How do you get a protein to hold on to a surface where a cluster of carboxylates sits beside exposed hydrophobic side chains? The charged groups give up their water only reluctantly, while the greasy ones need a partner of matching shape. That is the problem posed by our target, a protein adenylyltransferase from Euryarchaeota.

Here is the target sequence: MVDPKKNEEIGTYLHKLHEMLPDLKKRYPVSYMGIFGSVVRGEQTSSSDLDILVEFNGTITLLGYARLEEELSQAFGVRVDLVSKNALKPRIGRHILAEVVEA

And here is our starting binder, a nanobody: EVQLVESGGGVVQPGGSLRLSCAASGFMSQFSKLYWYRQAAGIERELIASIDKYEAELYVDSVKGRFTISRDNSENTMYLQMNSLRAEDTGLYYCTARKKGRILPPPGGGDYWGQGTLVTVSS

In silico complex, binder last:
């Protein structure tokens, strides 16, 4: 049986990310964000990251990328692993896209 | 309790190559993201490359196409292959790592840092 707290977590995370997206798009060249990984599959533990897939429609510096990741971590109160769609190899990218839930 | 140890630095001519290693004392799979920083004399550390647990690689423009970051969880080691080295690549190179699932880290890079390995590119 899936832990009710885990079901509530993904819904809460998706809602919060959706609410943040308009402001993030003003400050970063973000075109897309979604949640994937253990949280989407209901397999997260207390040691799990929150995996967020991002796609950019413009140039971002590595420092800017790191700042965005840290900002998200602070906002969610958990360690966010920000994964760039543009940087993924095709096979791994297809696996992630098959499970990602768009904010 | 986690130790990171860099190695592979040295003196090389412009256009040359070096491969840096970052060995972890624990399981590499515990880290969600690994990074290389460098520091030239008299300036702040610069984040130059990162690799995540999905092997997505990110680079600053100044090293893109010349440097390659990689990780090998079975050897508990991260690498930085540096090709086409330039004088401006001279500096102390640090590896750093972010642990999975930790409550918010302190500001400034990863949770664990190595001591650095010196790369000198001289003509």
């Amino acid at each position: 049986m899936v832990d009710p707290k885990k079901n509530e977590e993904i819904g809460t995370y998706l809602h919060k990310l959706h609410e943040m997206l308009p402001d993030l798009k003003k400050r970063y060249p973000v075109s897309y964000m979604g949640i994937f990984g253990s949280v989407v599959r209901g397999e997260q533990t207390s040691s799990s990251d929150l995996d967020i897939l991002v796609e950019f429609n413009g140039t971002i510096t590595l420092l800017g990328y790191a700042r965005l990741e840290e900002e998200l971590s602070q906002a969610f109160g958990v360690r966010v692993d920000l994964v760039s769609k543009n940087a993924l190899k095709p096979r791994i990218g297809r696996h992630i896209l098959a499970e990602v839930v768009e904010a | 309790e986690v130790q990171l140890v860099e190695s592979g630095g040295g003196v090389v001519q412009p256009g040359g190559s070096l491969r840096l290693s970052c060995a972890a004392s624990g399981f590499m799979s515990q880290f969600s993201k690994l990074y290389w920083y460098r520091q030239a004399a008299g300036i702040e550390r610069e984040l130059i490359a990162s690799i995540d647990k999905y092997e997505a690689e990110l680079y600053v423009d100044s090293v893109k196409g010349r440097f390659t970051i990689s990780r090998d969880n079975s050897e508990n080691t991260m690498y930085l292959q540096m090709n086409s080295l330039r004088a401006e690549d001279t500096g102390l190179y640090y590896c750093t790592a972010r642990k999975k699932g930790r409550i918010l880290p302190p500001p400034g890079g990863g949770d664990y840092w190595g001591q650095g390995t010196l790369v000198t590119v001289s003509s």

Every structure and binding effect I describe is predicted by computer, not measured. Numbering runs sequentially along each chain, with no antibody scheme.

In the starting model, the binder's Lys33, Lys53 and Arg98 meet the target's acidic Asp49, Asp51, Glu69 and Asp81, while binder Leu47, Tyr54 and Leu58 cover hydrophobic surface. Each trial alters the best design so far, which I call the current lead, and is judged against it.

In trial 1, the K99R+P107G variant shows essentially unchanged predicted binding. Both changes lie in CDR3. Lysine or arginine at 99 only grazes target Arg79, and the new glycine just brushes target Glu70, so little is gained or lost. The starting design remains the current lead.

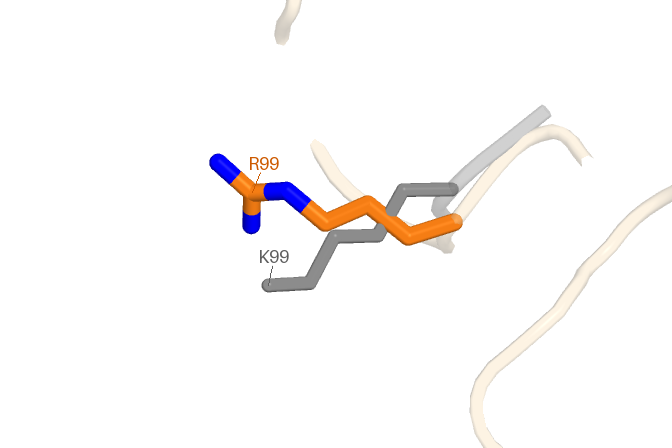
K99R, with the old side chain gray and the new one orange; target residues, blue in close-ups, are too distant to appear here. Here and below, any dashes link polar atoms that lie close in one sampled model; only those that persist from model to model count as bonds in the text.

Taken as a pair, G101Y+R102F in trial 2 appears to disfavor binding in the model. In CDR3, Gly101 hydrogen-bonds through its backbone to target Ser47 and Asp49, whereas Arg102 is peripheral. The variant cannot be placed reliably, so I can only suggest that aromatic bulk disturbs that close backbone approach.

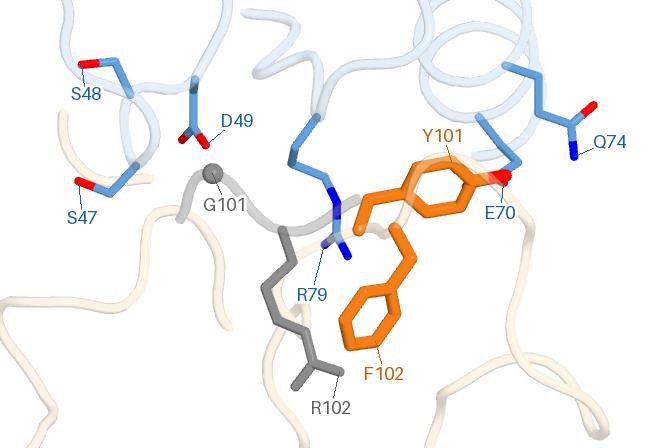
G101Y+R102F laid onto the earlier design's pose, near target Ser47, Asp49 and Arg79.

Once Y54R+L58I is made in trial 3, the predicted interaction is severely undermined. In CDR2, Tyr54 lies against target Phe36, Val83, Ile92 and Ile96 and hydrogen-bonds to Asp51, while Leu58 covers target Leu62 and Tyr65. No dependable structure emerges, but forcing a charge onto the tyrosine's hydrophobic patch is plausibly costly.

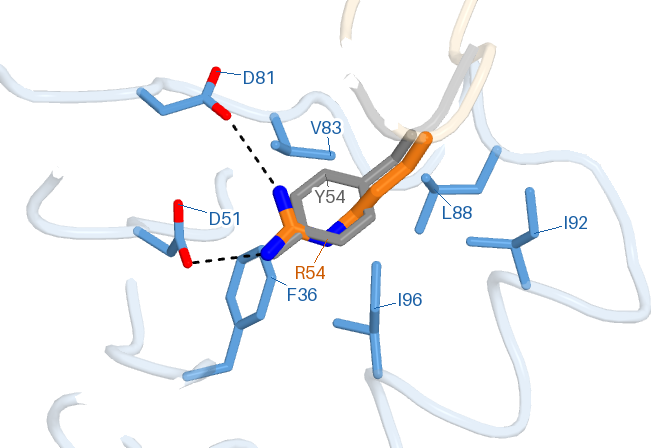
Y54R among target Phe36, Asp51, Val83, Ile92 and Ile96.

The thing to know about D52Y+K99R, trial 4, is that it weakens the predicted interaction. Asp52 in CDR2 sits near target Asp81, so you might expect removing its charge to help. Since K99R was tolerated earlier, I suspect the tyrosine's bulk, though the variant's geometry is uncertain.

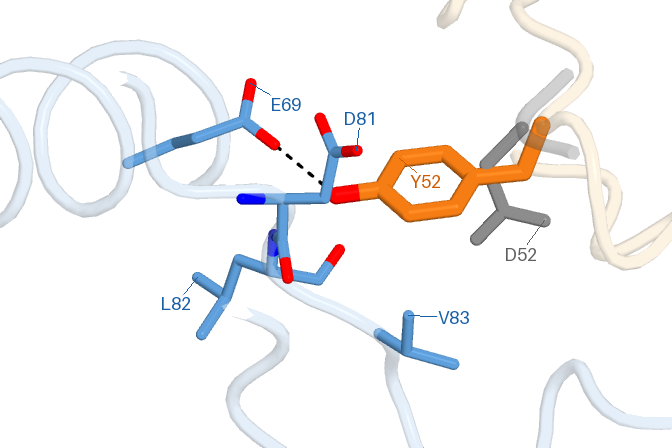
D52Y beside target Glu69, Asp81, Leu82 and Val83.

Trial 5 brings K33W+G101Y+P105N; relative to the current lead, predicted binding deteriorates sharply. Lys33 in CDR1 forms salt bridges with target Glu69 and Asp81 and hydrogen-bonds to the Leu82 backbone. Tryptophan cannot replace that charge. But binder Gly101 also goes, as does Pro105, which rests against target Arg79, and without a trustworthy model we cannot divide the blame.

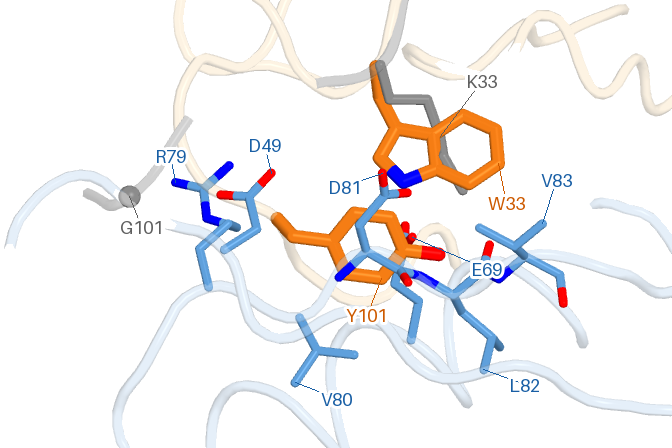
K33W+G101Y laid onto the earlier design's pose, with target Asp49, Glu69, Asp81 and Leu82.

There is reason to expect that L58M+L104H, trial 6, makes binding neither stronger nor weaker. Methionine keeps the contact with target Tyr65 but lets go of Leu62. In CDR3, histidine lies against target Ser73 and Gln74 as leucine did, so that polar edge seems undemanding. Neither change is kept.

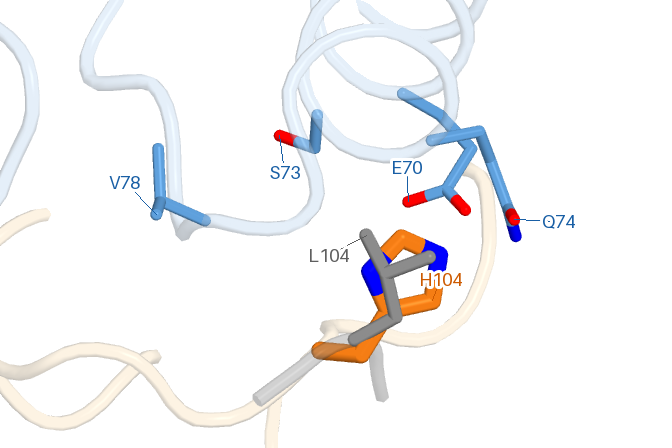
L104H next to target Ser73, Gln74 and Val78.

In trial 7, the D52P+R98K variant shows poorer predicted binding. Arg98 in CDR3 pairs with target Glu69, lies along Arg79 and hydrogen-bonds to the Val80 backbone. Lysine keeps the charge but lacks the flat guanidinium group, and proline may distort CDR2. With the variant's placement unresolved, either explanation is possible.

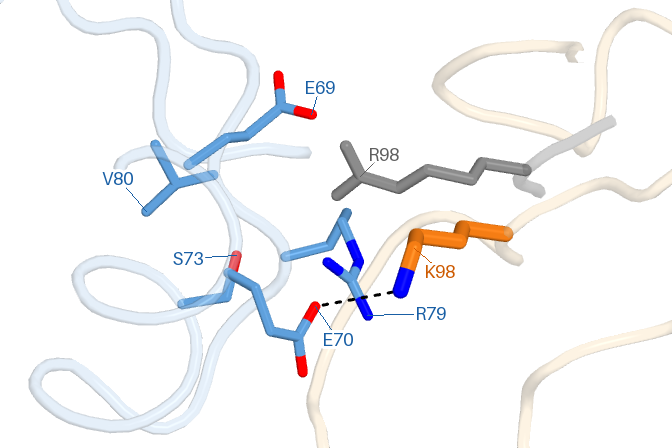
R98K with target Glu69, Arg79 and Val80.

Taken together, the changes D52N+L104P in trial 8 appear binding-neutral in the model. Asparagine removes the like charge near target Asp81, but binder Lys33 loses its hydrogen bond to target Leu82. Proline gives up target Ser73 and Gln74 and only skims Gly77. Gains and losses may cancel, and the current lead stands.

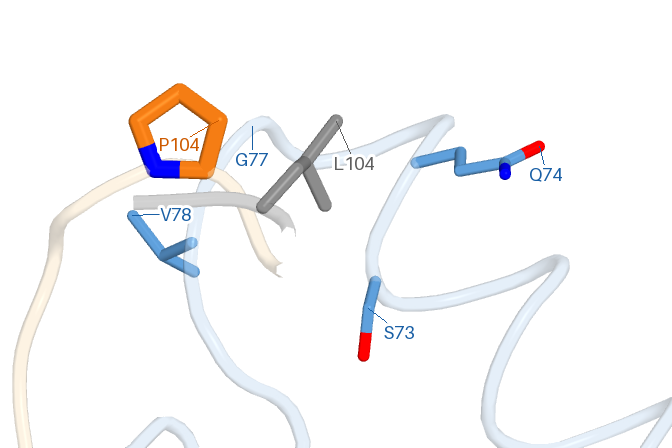
L104P near target Ser73, Gln74 and Gly77.

Once S32R+K53H is made in trial 9, the modelled interaction is undermined. Ser32 in CDR1 hardly engages the target, but Lys53 in CDR2 bridges target Asp49, Asp51 and Asp81. Histidine is shorter and mostly neutral, which probably suits these acids less well, although there is no reliable structure to confirm it.

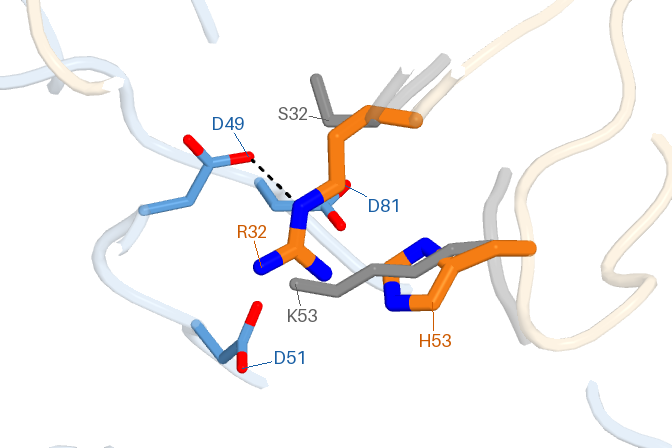
S32R+K53H facing target Asp49, Asp51 and Asp81.

The thing to know about R98Y+G101S, trial 10, is that it weakens the computed interaction. Tyrosine cannot reproduce the salt bridge to target Glu69, and serine may restrict the backbone that meets target Ser47 and Asp49. Both are inferences from the old contacts, because the new arrangement is unclear.

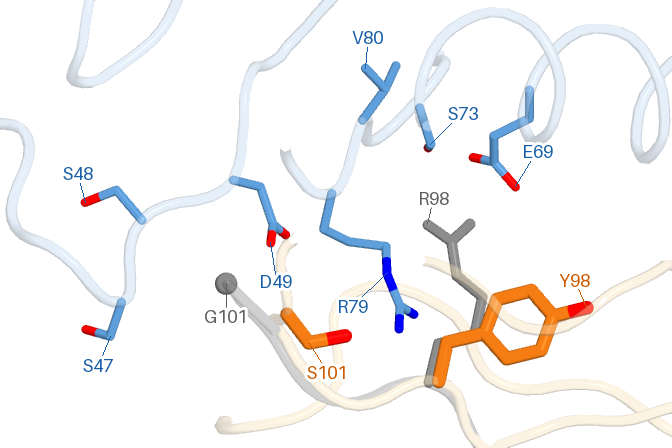
R98Y+G101S laid onto the earlier design's pose, near target Ser47, Asp49, Glu69 and Arg79.

Trial 11 brings D52N+I103R; relative to the current lead, predicted binding stays about the same. In CDR3, Arg103 gains a backbone hydrogen bond to target Arg79, and Leu104 reaches target Val78. As in the earlier asparagine variant, binder Lys33 loses its bond to target Leu82, perhaps offsetting the relief of repulsion. Nothing is carried forward.

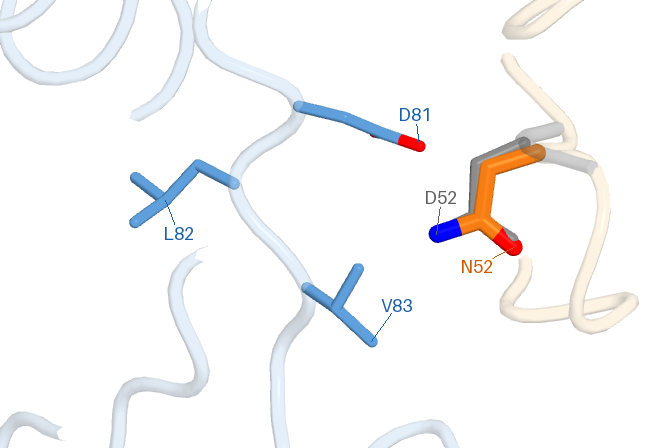
D52N beside target Asp81, Leu82 and Val83.

There is reason to expect that E55D+L58E+R98E, trial 12, makes binding much weaker. Glu55 in CDR2 only brushes target Lys89. The other changes put carboxylates where the binder covered target Leu62 and Tyr65 and paired with Glu69. The model settles on no clear arrangement, but lost packing and charge repulsion are likely costs.

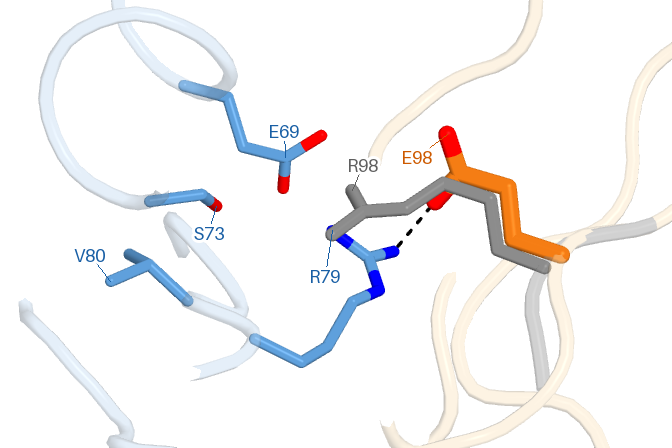
R98E with target Glu69, Ser73, Arg79 and Val80.

In trial 13, the S50R+D52H+G101L variant shows far poorer predicted binding. Ser50 in CDR2 makes only glancing contact with target Leu62, and all three changes add bulk. Every variant replacing binder Gly101 has fared worse, which suggests its backbone needs room, but none isolates that change or yields a dependable structure.

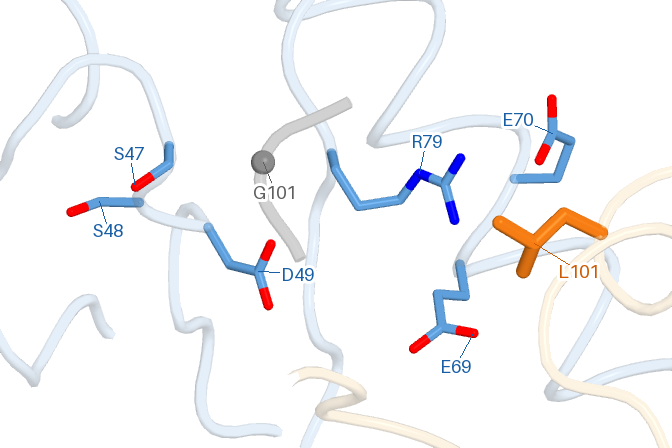
G101L laid onto the earlier design's pose, by target Ser47, Ser48 and Asp49.

Taken as a set, K100R+P105T+P106R in trial 14 appears to favor binding in the model. Within CDR3, Thr105 keeps proline's contact with target Arg79 and adds a hydrogen bond to Glu70, which proline cannot donate. Arg100 meets target Asp49 more loosely than lysine did, and Arg106 finds no lasting partner. The new bond may explain the gain, but the changes arrive together, and all three enter the current lead.

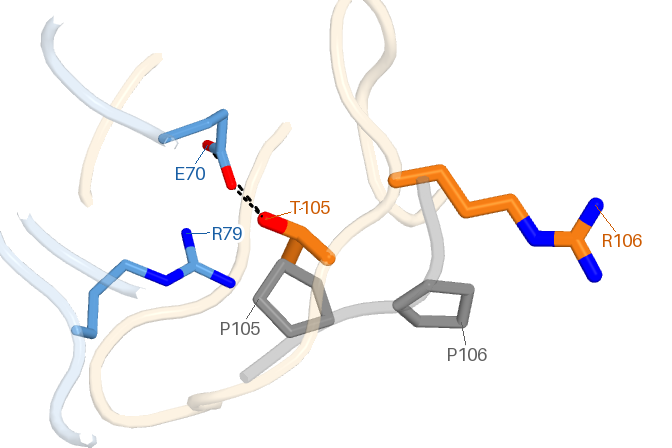
P105T+P106R with target Glu70 and Arg79.

Once S50R+A56L+R98G is made in trial 15, the predicted interaction is undermined. Binder Arg50 picks up a salt bridge to target Glu69 and leans on Tyr65, while Leu56 in CDR2 meets target Ala87 as alanine did. However, Gly98 has no steady contact, and binder Lys33 loses its bond to target Leu82. Supplying the charge from elsewhere apparently does not replace Arg98.

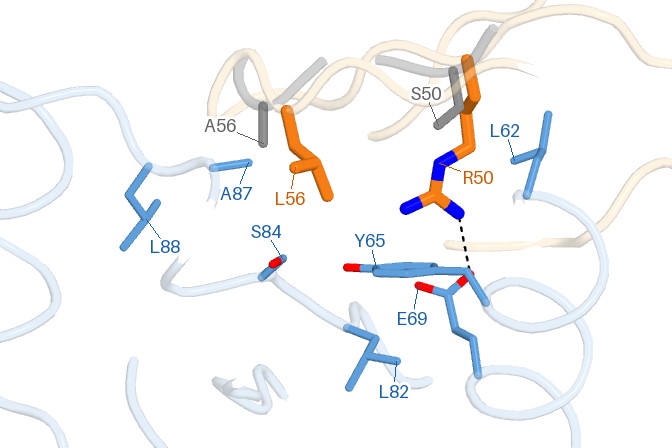
S50R+A56L near target Leu62, Tyr65, Glu69 and Ala87.

The thing to know about K53R+A56H, trial 16, is that it greatly strengthens the predicted interaction. Arg53 holds target Asp51 and Asp81 but releases Asp49, and binder Arg100 now bridges Asp49 and Asp51. His56 keeps target Ala87 and adds Tyr65. Binder Tyr54 gains target Leu88 while losing Phe36 and its hydrogen bond to Asp51. Better sharing of the acids and broader packing may both contribute, and both changes join the current lead.

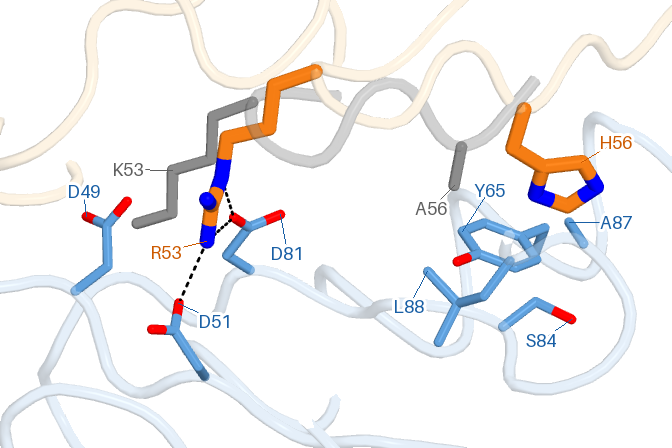
K53R+A56H with target Asp49, Asp51, Tyr65, Asp81 and Ala87.

Trial 17 brings R53Y+I103R; relative to the current lead, predicted binding deteriorates. Tyr53 loses the salt bridges to target Asp51 and Asp81 and finds nothing in exchange, while binder Arg100 loses its bridge to Asp49. Arg103 merely skirts target Ser46, Ser47 and Arg79. Poorer pairing of the acidic cluster is the likely cost.

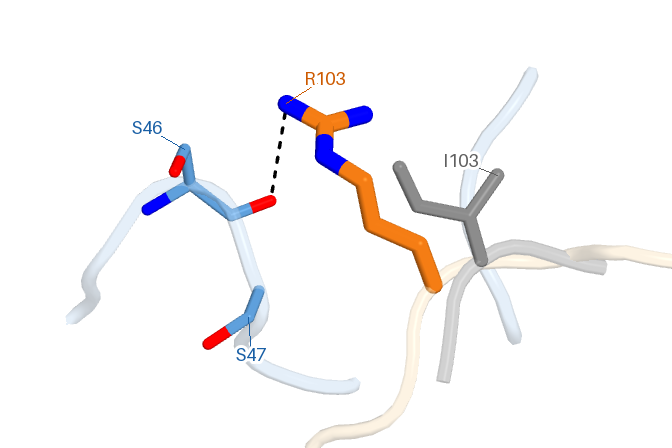
I103R near target Ser46 and Ser47.

There is reason to expect that S32G+Y54L, trial 18, makes binding much weaker. Leu54 still reaches target Val83 and Ile92 but not Leu88 or Ile96, and binder Arg100 loses its bridges to target Asp51 and Asp81. Hydrophobicity without the ring's breadth seems insufficient, although glycine at 32 could also loosen CDR1.

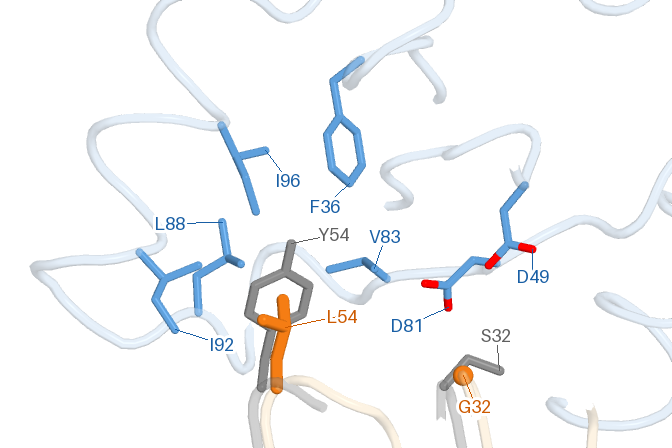
S32G+Y54L with target Asp81, Val83, Leu88, Ile92 and Ile96.

In trial 19, the R102G+P107R variant shows better predicted binding. Before and after, these CDR3 positions make only light contact, 102 with target Ser47, Asp49 and Arg79, and 107 with Glu70. Binder Leu104 gains contact with target Ser73, but the contacts do not really explain the improvement. Both changes are kept.

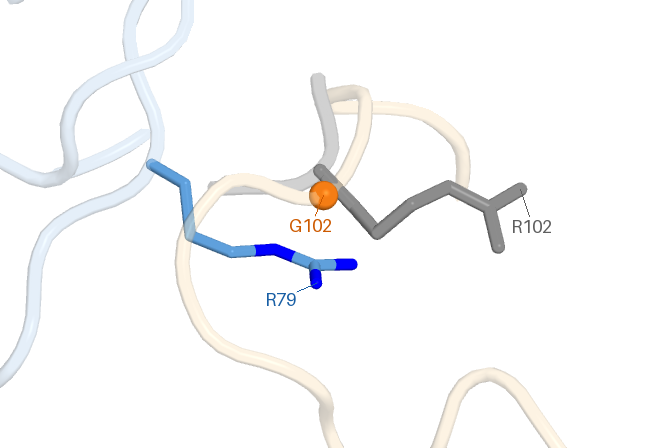
R102G beside target Arg79.

That gives us the best design overall, K53R+A56H+K100R+R102G+P105T+P106R+P107R. It is predicted to bind far better than the start, and its interface is modelled with confidence.

Here is its sequence: EVQLVESGGGVVQPGGSLRLSCAASGFMSQFSKLYWYRQAAGIERELIASIDRYEHELYVDSVKGRFTISRDNSENTMYLQMNSLRAEDTGLYYCTARKRGGILTRRGGGDYWGQGTLVTVSS

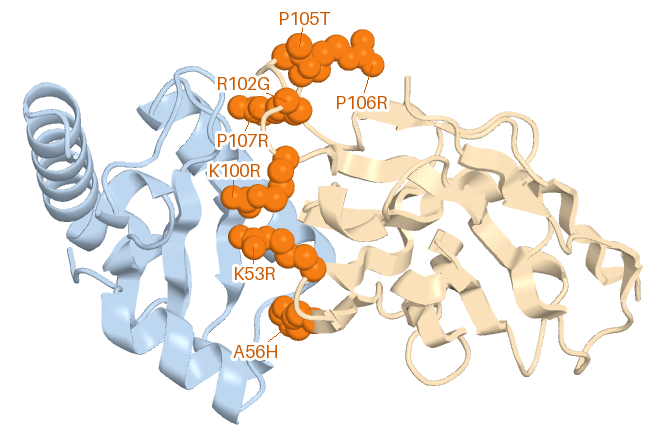
The whole final complex, with the target pale blue, the binder pale orange and side chains that differ from the start as orange spheres.

So what does this target want? The predictions favor long, positive side chains against its acids: binder Arg53 and Arg100 at the cluster of Asp49, Asp51 and Asp81, Lys33 between Glu69 and Asp81, and Arg98 at Glu69. The binder's own acids belong opposite positive partners, with Glu55 at target Lys89 and Asp111 at target Arg79.

On the hydrophobic surface, they favor a broad aromatic, binder Tyr54, across target Val83, Leu88, Ile92 and Ile96, with binder Leu47 and Leu58 over target Leu62 and its neighbors. Binder His56 and Thr105 suit the rim, though neither was tested alone, and Gly101 seems to let CDR3 bring its backbone close to the target.

They argue against removing or reversing the central positive charges, putting charge on the hydrophobic patches, shrinking Tyr54, or crowding binder positions 52 and 101. Because every trial combines changes, treat each of those as an inference. What fares best in these models is keeping the hydrophobic anchors while refining how the positive side chains share the acids.